The target was a DUF3768 domain-containing protein from Alphaproteobacteria.

Target sequence: MQSRNEDACLPSNNDRSARIRQLNDALRTGNGEGQLLVTPGVLNLANGTLPVVIALLHGFDDFSDDNDPHGEHDFGAFNYRGEKLFWKINYYDRSLRFGSDDPANPAITTRVLTLLLAREY

Starting minibinder sequence: MSEEKIEKVKKVIEKIQKEHPDVNIDPSAIIEALENGMPLAEFQKQSGFTDKNGNFLPEPETLRLAKELFEEIEKALKQ

Predicted starting complex, target first:
């Protein structure tokens, strides 16, 4: 019975990162709570093709230990129309005044994904 | 959108622009987003705001301004 020890019932850092990843993936794919922002530079680049850019964001899967060492899926880069785009997820409290105290807890977190040009970063 | 609705949106943007002189609001970007069938959550994808140097505003300021603008646009379009 101790092989199912009670430490496995408590969140670990890996479990917390997996929870954050699940919330971030849900927002990125349009299946979760949060805010999505598109900078003026990205809107101008899209030039009426914003749905294509959003589809690329939804399908993004280029995560590796090198670019995503904690597995949280909170940043990525892809190319569109000859420009490098970044997307990033930031965590704020519900009033948008400070950072979130617990990004794994959606009840106290406003999750914001921003799509921007690399040169706007 | 009809020409009448486009003009209502432009008037709202002009009003909000006067209230925020340190922000540049791009009417074409906002109108294009609305014409793409944008609900409230999709409207917030459209950050047609920059500072006077053309830089992206901080995310909290962008979200607050977008909410104010969206609420006024919906009010104007319901008339």
């Amino acid at each position: 019975m101790q092989s199912r020890n009670e430490d496995a019932c408590l969140p670990s850092n890996n479990d917390r990162s997996a929870r954050i990843r699940q919330l971030n993936d849900a927002l990125r794919t349009g299946n979760g709570e949060g805010q999505l922002l598109v900078t003026p530079g990205v809107l101008n680049l899209a030039n009426g093709t914003l749905p294509v850019v959003i589809a690329l964001l939804h399908g993004f899967d280029d995560f590796s230990d090198d670019n995503d060492p904690h597995g949280e899926h909170d940043f990525g880069a892809f190319n569109y129309r000859g420009e490098k785009l970044f997307w990033k997820i930031n965590y704020y409290d519900r009033s948008l005044r400070f950072g979130s105290d617990d990004p794994a807890n959606p009840a106290i977190t406003t999750r914001v994904l921003t799509l921007l040009l690399a040169r706007e970063y | 959108m009809s020409e009448e609705k486009i003009e209502k949106v432009k008037k709202v943007i002009e009003k909000i622009q006067k209230e925020h002189p340190d922000v540049n609001i791009d009417p074409s970007a906002i109108i294009e987003a609305l014409e793409n069938g944008m609900p409230l959550a999709e409207f917030q994808k459209q950050s047609g705001f920059t500072d006077k140097n053309g830089n992206f505003l901080p995310e909290p300021e962008t979200l607050r301004l977008a909410k104010e603008l969206f609420e006024e646009i919906e009010k104007a379009l319901k008339q």

All structures and binding outcomes described here were predicted by computation, and none was measured.

The first variant, Glu32→Gln/Thr62→Ser, was predicted to bind worse than the starting design. Binder Glu32, in helix 2, had hydrogen-bonded to the backbone of target Gly48, and Thr62, in helix 4, had packed against target Leu37. Serine lacks threonine's methyl group, which may have weakened that packing, but the variant could not be placed reliably on the target. The starting sequence remained the working design.

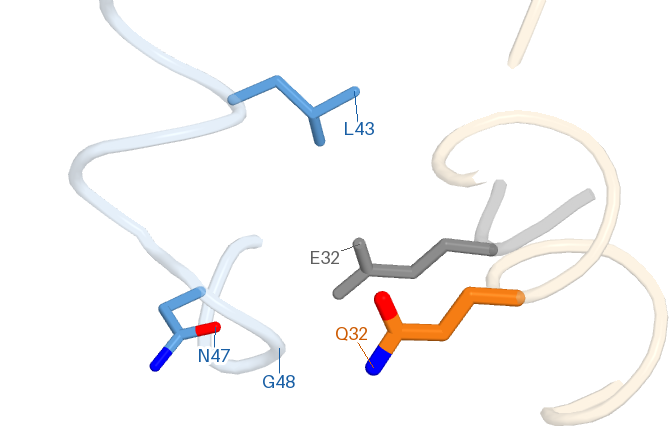
Glu32→Gln near target Leu43, Asn47 and Gly48, with the old side chain in gray, the new one in orange and target residues in blue. These views use one predicted model apiece and draw its polar contacts as dashes; the discussion ignores those that don't recur across predictions.

Phe49→Val/Leu63→Thr underperformed by a wide margin in silico and gave no dependable pose. Binder Phe49, in strand 2, had only grazed target Pro40, whereas Leu63, in helix 4, had rested against target Gln35, Leu37, Leu96 and Val112. A shorter, more polar threonine would plausibly cover this largely hydrophobic patch less well.

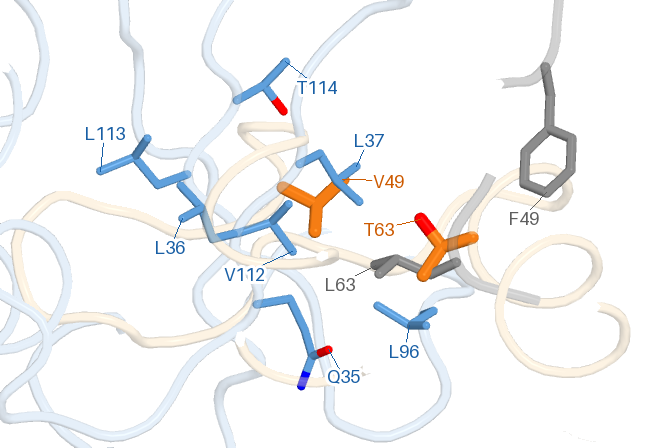
Leu63→Thr and Phe49→Val, shown with target Gln35, Leu37, Leu96 and Val112.

Gln44→Leu/Phe56→Asn was predicted to bind much more weakly, and its position on the target was unresolved. Leucine could not reproduce the hydrogen bond from Gln44, in binder helix 3, to target Gln35. Asparagine also removed the loop aromatic that had packed on target Thr39. Either change could have been responsible.

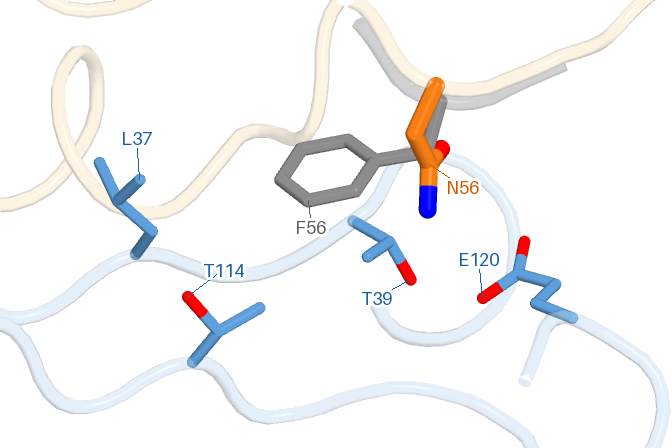
Phe56→Asn beside target Leu37, Thr39 and Glu120.

With Lys45→Phe/Ser47→Asn, the binder was predicted to bind worse. Lys45, in helix 3, had lain against target Leu36, and both it and the loop residue Ser47 had formed main-chain hydrogen bonds with target Val38. Ser47 had also bonded to the backbone of target Thr39. The new side chains may have fitted poorly along this strand edge, although no reliable complex was obtained to show it.

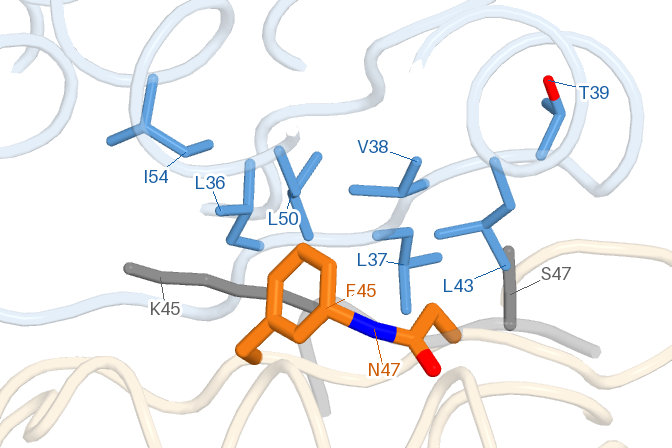
Lys45→Phe and Ser47→Asn alongside target Leu36, Val38 and Thr39.

Lys45→Ser/Glu59→Lys also underperformed in silico, leaving the binding mode uncertain. Glu59, in binder helix 4, had formed a salt bridge with target Lys88, hydrogen-bonded to Asn90, Tyr92 and Thr114, and packed against Leu37 and Val112. Lysine would bring a like charge toward Lys88 and could not accept those hydrogen bonds. Shortening binder Lys45 may also have cost packing on target Leu36.

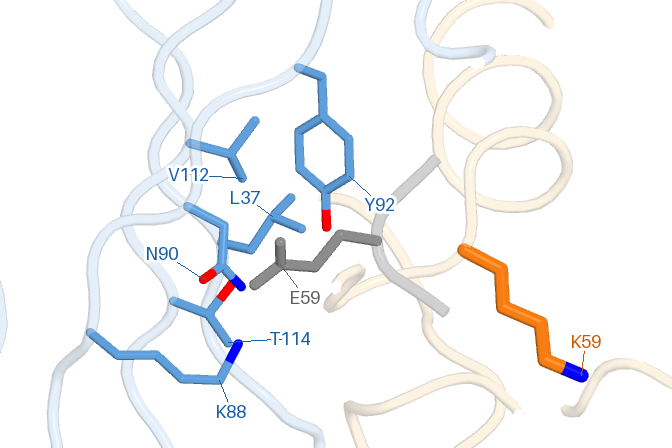
Glu59→Lys among target Lys88, Asn90, Tyr92 and Thr114.

The variant Gln44→Lys/Leu63→Phe was predicted to bind far worse and could not be docked with confidence. It replaced the neutral hydrogen-bond partner of target Gln35 with a charged side chain and put a rigid ring where leucine had met target Leu37, Leu96 and Val112. Phenylalanine preserved hydrophobicity, so any penalty at position 63 probably came from size or shape.

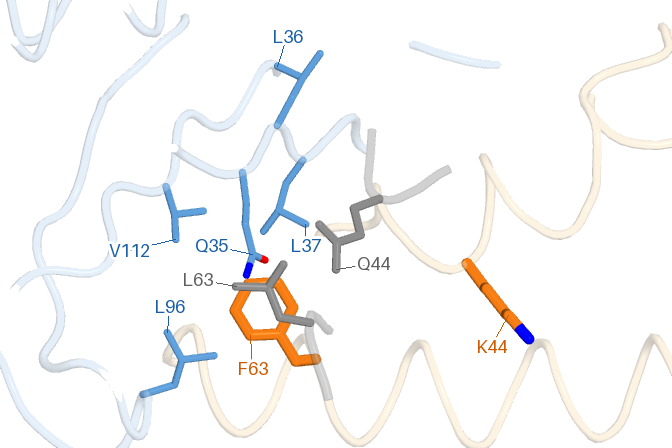
Leu63→Phe and Gln44→Lys with target Gln35, Leu37, Leu96 and Val112.

Glu32→Pro/Arg64→Gln fell well short of the working design in silico, with no convincing pose. Proline tends to disrupt helices and has no side-chain group to bond with the backbone of target Gly48. In helix 4, binder Arg64 had hydrogen-bonded to the backbone of target Leu96, which the shorter glutamine might not reach.

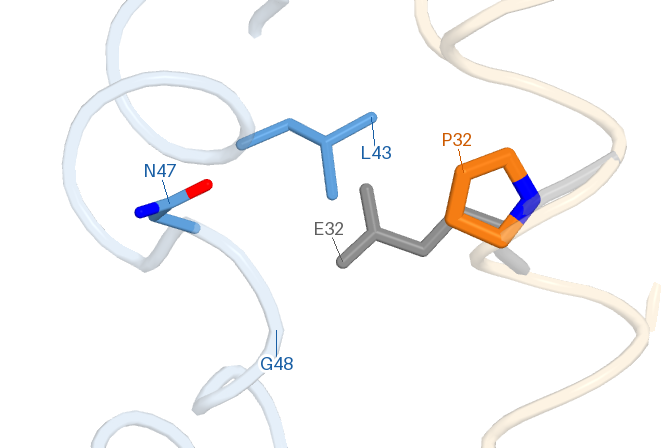
Glu32→Pro next to target Leu43, Asn47 and Gly48.

Phe49→Trp/Glu59→Phe was predicted to bind far more weakly, and no trustworthy interface emerged. Phenylalanine offered neither a charge for target Lys88 nor hydrogen bonds for Asn90, Tyr92 and Thr114, a likely handicap in that polar site. Binder Phe49 had made little target contact, but a larger ring there might have disturbed the binder's own packing.

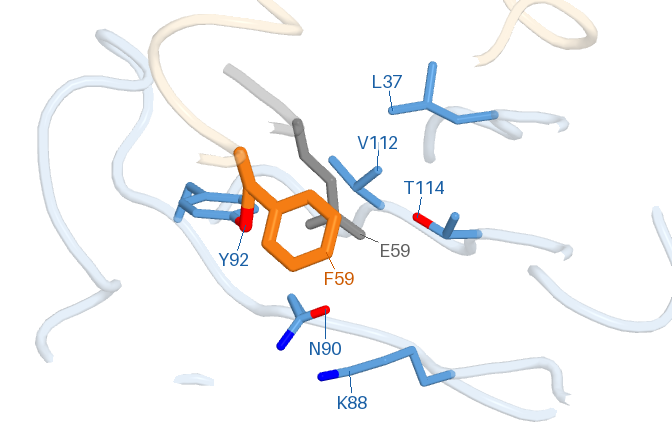
Glu59→Phe surrounded by target Lys88, Asn90, Tyr92 and Thr114.

Introducing Phe56→Trp/Leu63→Arg gave a variant that underperformed heavily in silico and lacked a well-defined pose. Tryptophan enlarged the binder ring that had rested on target Thr39, while arginine put a charge where leucine had met target Leu37, Leu96 and Val112. Burying that charge would probably be costly, though the two mutations were not separated.

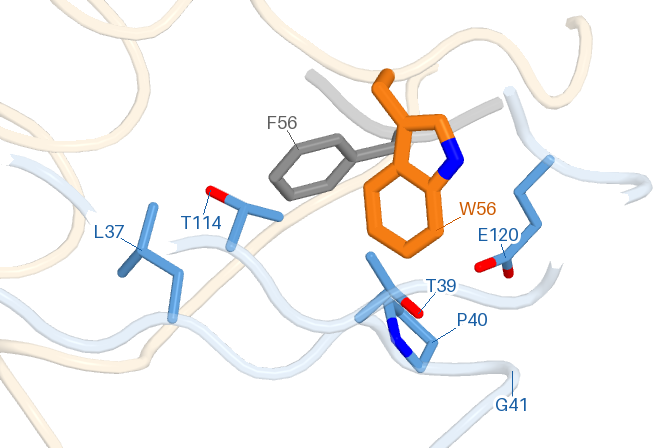
Phe56→Trp near target Thr39, Pro40 and Glu120.

Phe49→Met/Leu63→Met was predicted to bind much worse, although both residues stayed hydrophobic, and its placement was again uncertain. Flexible, unbranched methionine may have matched the patch around target Leu37 and Val112 less closely than leucine. Alternatively, binder Phe49 may have mattered more than its marginal contact with target Pro40 implied.

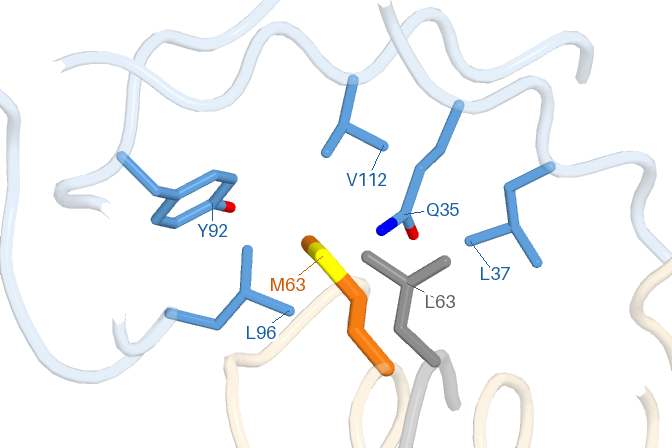
Leu63→Met against target Leu37, Leu96 and Val112.

Leu40→Tyr/Phe43→Ala outperformed the starting sequence in silico and became the working design. Neither of these helix 3 positions had made steady contact with the target. Now binder Tyr40 packed on target Pro51 and Ile54, and Ala43 on target Leu36. Binder Gln44, Gln46 and Ser47 gained contacts with target Leu50, Leu37 and Leu43, respectively. Pairing a larger side chain with a smaller one may have let the helix settle against this hydrophobic surface.

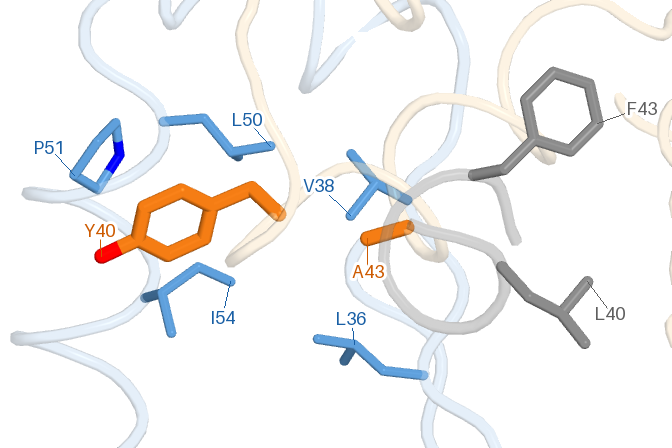
Leu40→Tyr and Phe43→Ala with target Leu36, Pro51 and Ile54.

Tyr40→Gly/Arg64→His was predicted to bind far worse than this new working design and had no reliable pose. Glycine removed the ring that had met target Pro51 and Ile54, and may have destabilized helix 3. Histidine, being shorter than arginine, might also have failed to reach the backbone of target Leu96.

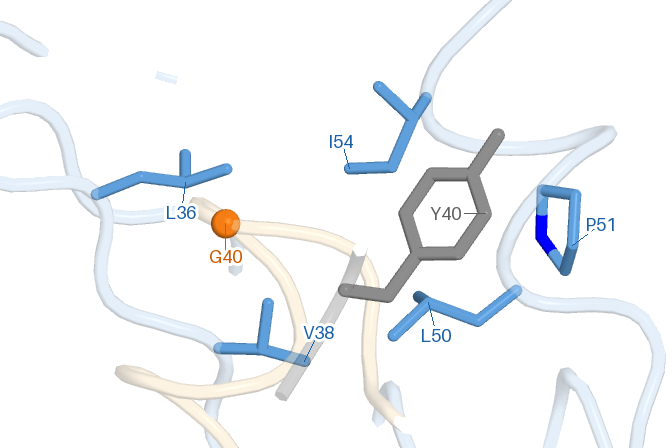
Tyr40→Gly near target Leu50, Pro51 and Ile54.

Tyr40→Phe/Gln46→Tyr was predicted to bind more tightly and was carried forward. The pose shifted, leaving binder Phe40 without a steady target contact, while Tyr46 packed on target Pro40 where glutamine had touched Leu37. Binder Lys45 regained its packing on target Leu36 and its main-chain bond to Val38. Binder Ser47 moved from target Leu43 to Leu37, and Gln44 lost target Leu50. Aromatic rings pack well against proline, which may have helped, but neither mutation was tested alone.

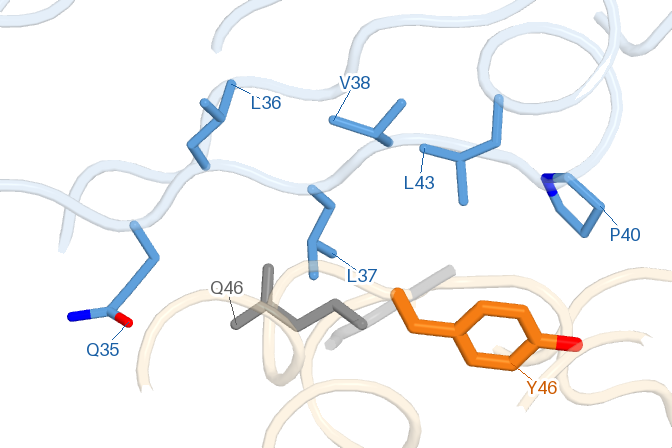
Gln46→Tyr with target Leu37, Pro40 and Leu43.

Phe56→Tyr/Arg64→Ala underperformed markedly in silico, and the complex could not be modelled with confidence. In the working design, binder Phe56 had packed on target Thr39, Pro40 and Glu120, and tyrosine added only a hydroxyl to that ring. Alanine removed the side chain available to bond with the backbone of target Leu96, arguably the more disruptive change.

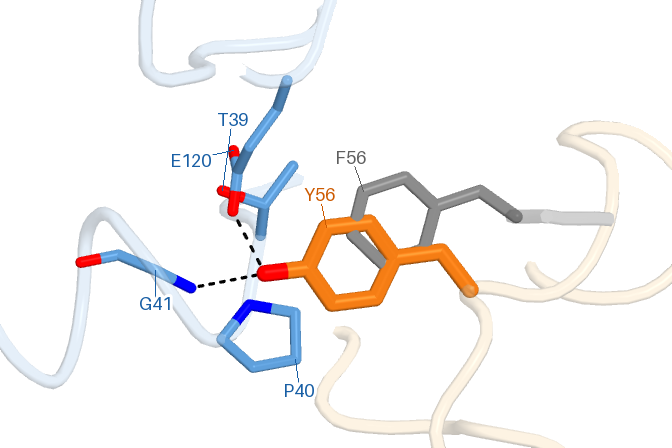
Phe56→Tyr beside target Thr39, Pro40 and Glu120.

Ser47→Leu/Phe56→Tyr was predicted to bind better and became the working design. The pose shifted again, and binder Tyr56 packed on target Thr39, Leu116 and Glu120. Leu47 only brushed target Leu43, giving up serine's contact with Leu37 and its bonds to the backbone of Val38 and Thr39. Binder Lys45 also lost its bond to target Val38, but Tyr46 gained target Leu50 and Thr50 gained target Pro40. New packing apparently offset the lost hydrogen bonds. Tyrosine was evidently acceptable here, which pointed toward Arg64→Ala as the liability in the preceding variant.

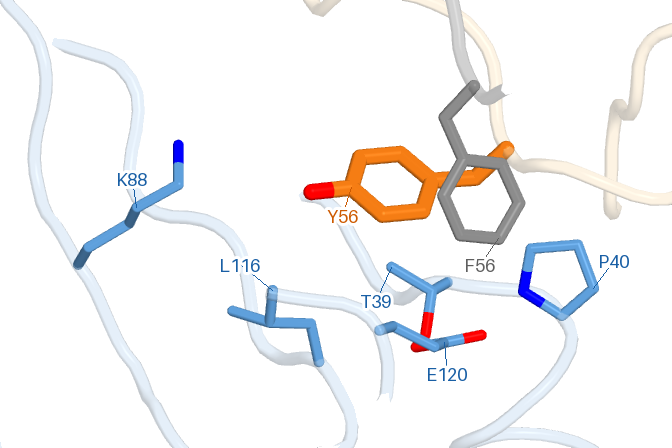
Phe56→Tyr with target Thr39, Leu116 and Glu120.

Phe40→Tyr/Gln44→Ser was predicted to bind much more weakly and yielded no credible pose. Neither helix 3 residue had steadily touched the target in the working design, and tyrosine had been accommodated at position 40 earlier. The contacts therefore did not explain this result.

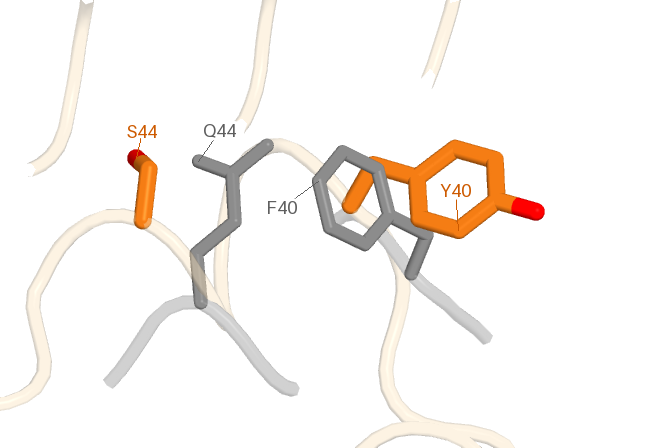
Gln44→Ser and Phe40→Tyr, with no target residue near enough to be drawn.

Glu42→Gly/Pro60→Gln underperformed severely in silico, with its binding mode undetermined. Binder Glu42 had made no steady target contact, but glycine could have loosened helix 3. Pro60, in helix 4, had packed on target Tyr92, and glutamine replaced that compact, rigid ring with a flexible polar chain.

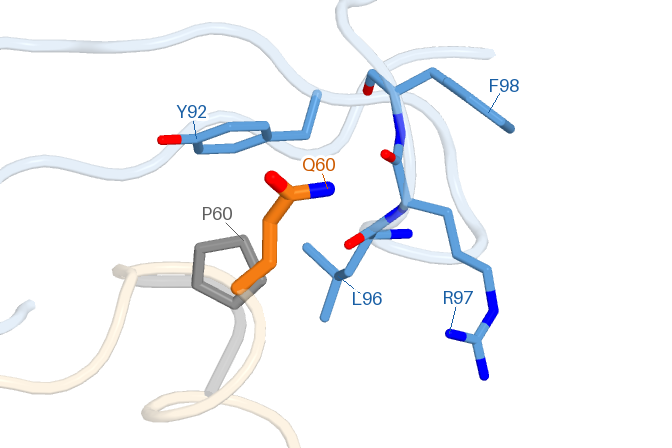
Pro60→Gln near target Tyr92, Leu96 and Arg97.

Gly48→Ile/Pro60→Gln was predicted to bind far worse, despite forming new contacts. In binder strand 2, Gly48 had scarcely met target Pro40 and Leu43, whereas Ile48 packed on both and on Val38 and Thr39. Gln60 kept contact with target Tyr92 and bonded to the backbone of Leu96 and Arg97, and binder Leu63 also reached Tyr92. However, binder Tyr56 lost target Leu116, and Glu59 lost its packing on target Asn90. These losses did not clearly account for so large a decline, although the poor showing of both Gln60 variants suggested a preference for proline.

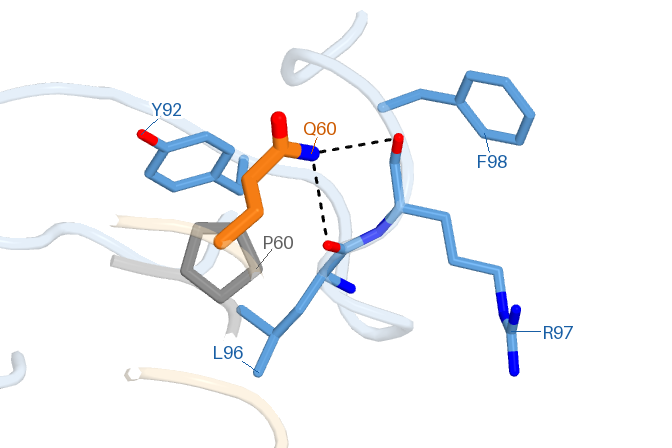
Pro60→Gln with target Tyr92, Leu96, Arg97 and Phe98.

The best design overall was the one obtained with Ser47→Leu/Phe56→Tyr. It carried Leu40→Phe/Phe43→Ala/Gln46→Tyr/Ser47→Leu/Phe56→Tyr relative to the start, was predicted to bind far better, and had a confidently modelled interface.

Final sequence: MSEEKIEKVKKVIEKIQKEHPDVNIDPSAIIEALENGMPFAEAQKYLGFTDKNGNYLPEPETLRLAKELFEEIEKALKQ

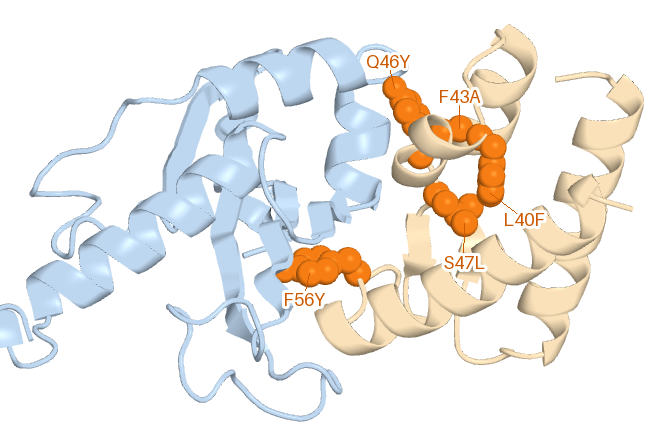
The final complex, with the target in pale blue, the binder in pale orange and side chains that differ from the start as orange spheres.

Taken together, the predictions favored an interface anchored by an unchanged helix 4. Position 59 called for a glutamate to pair with target Lys88 and hydrogen-bond to Asn90, Tyr92 and Thr114, and position 63 for a leucine against target Leu37, Leu96 and Val112. Around these, the favored residues were a proline at 60 on target Tyr92, a threonine at 62 on Leu37, and an arginine at 64 reaching the backbone of Leu96. The rest of the interface relied on packing: binder Lys45 on target Leu36, Tyr46 on Leu50, Thr50 on Pro40, and an aromatic Tyr56 on Thr39, Leu116 and Glu120. The gains came from remodelling helix 3 and the loop positions 47 and 56, leaving an aromatic at 40 and a small residue at 43.

The predictions disfavored a positive or aromatic side chain at 59, a polar, charged or differently shaped one at 63, shorter residues at 64, glutamine at 60, and glycine or proline at the helical positions where they were tried. Variants replacing binder Gln44 or Phe49 also consistently underperformed, although these residues ended with little or no target contact. Because every mutation was tested as part of a pair, these preferences remained inferences rather than isolated effects.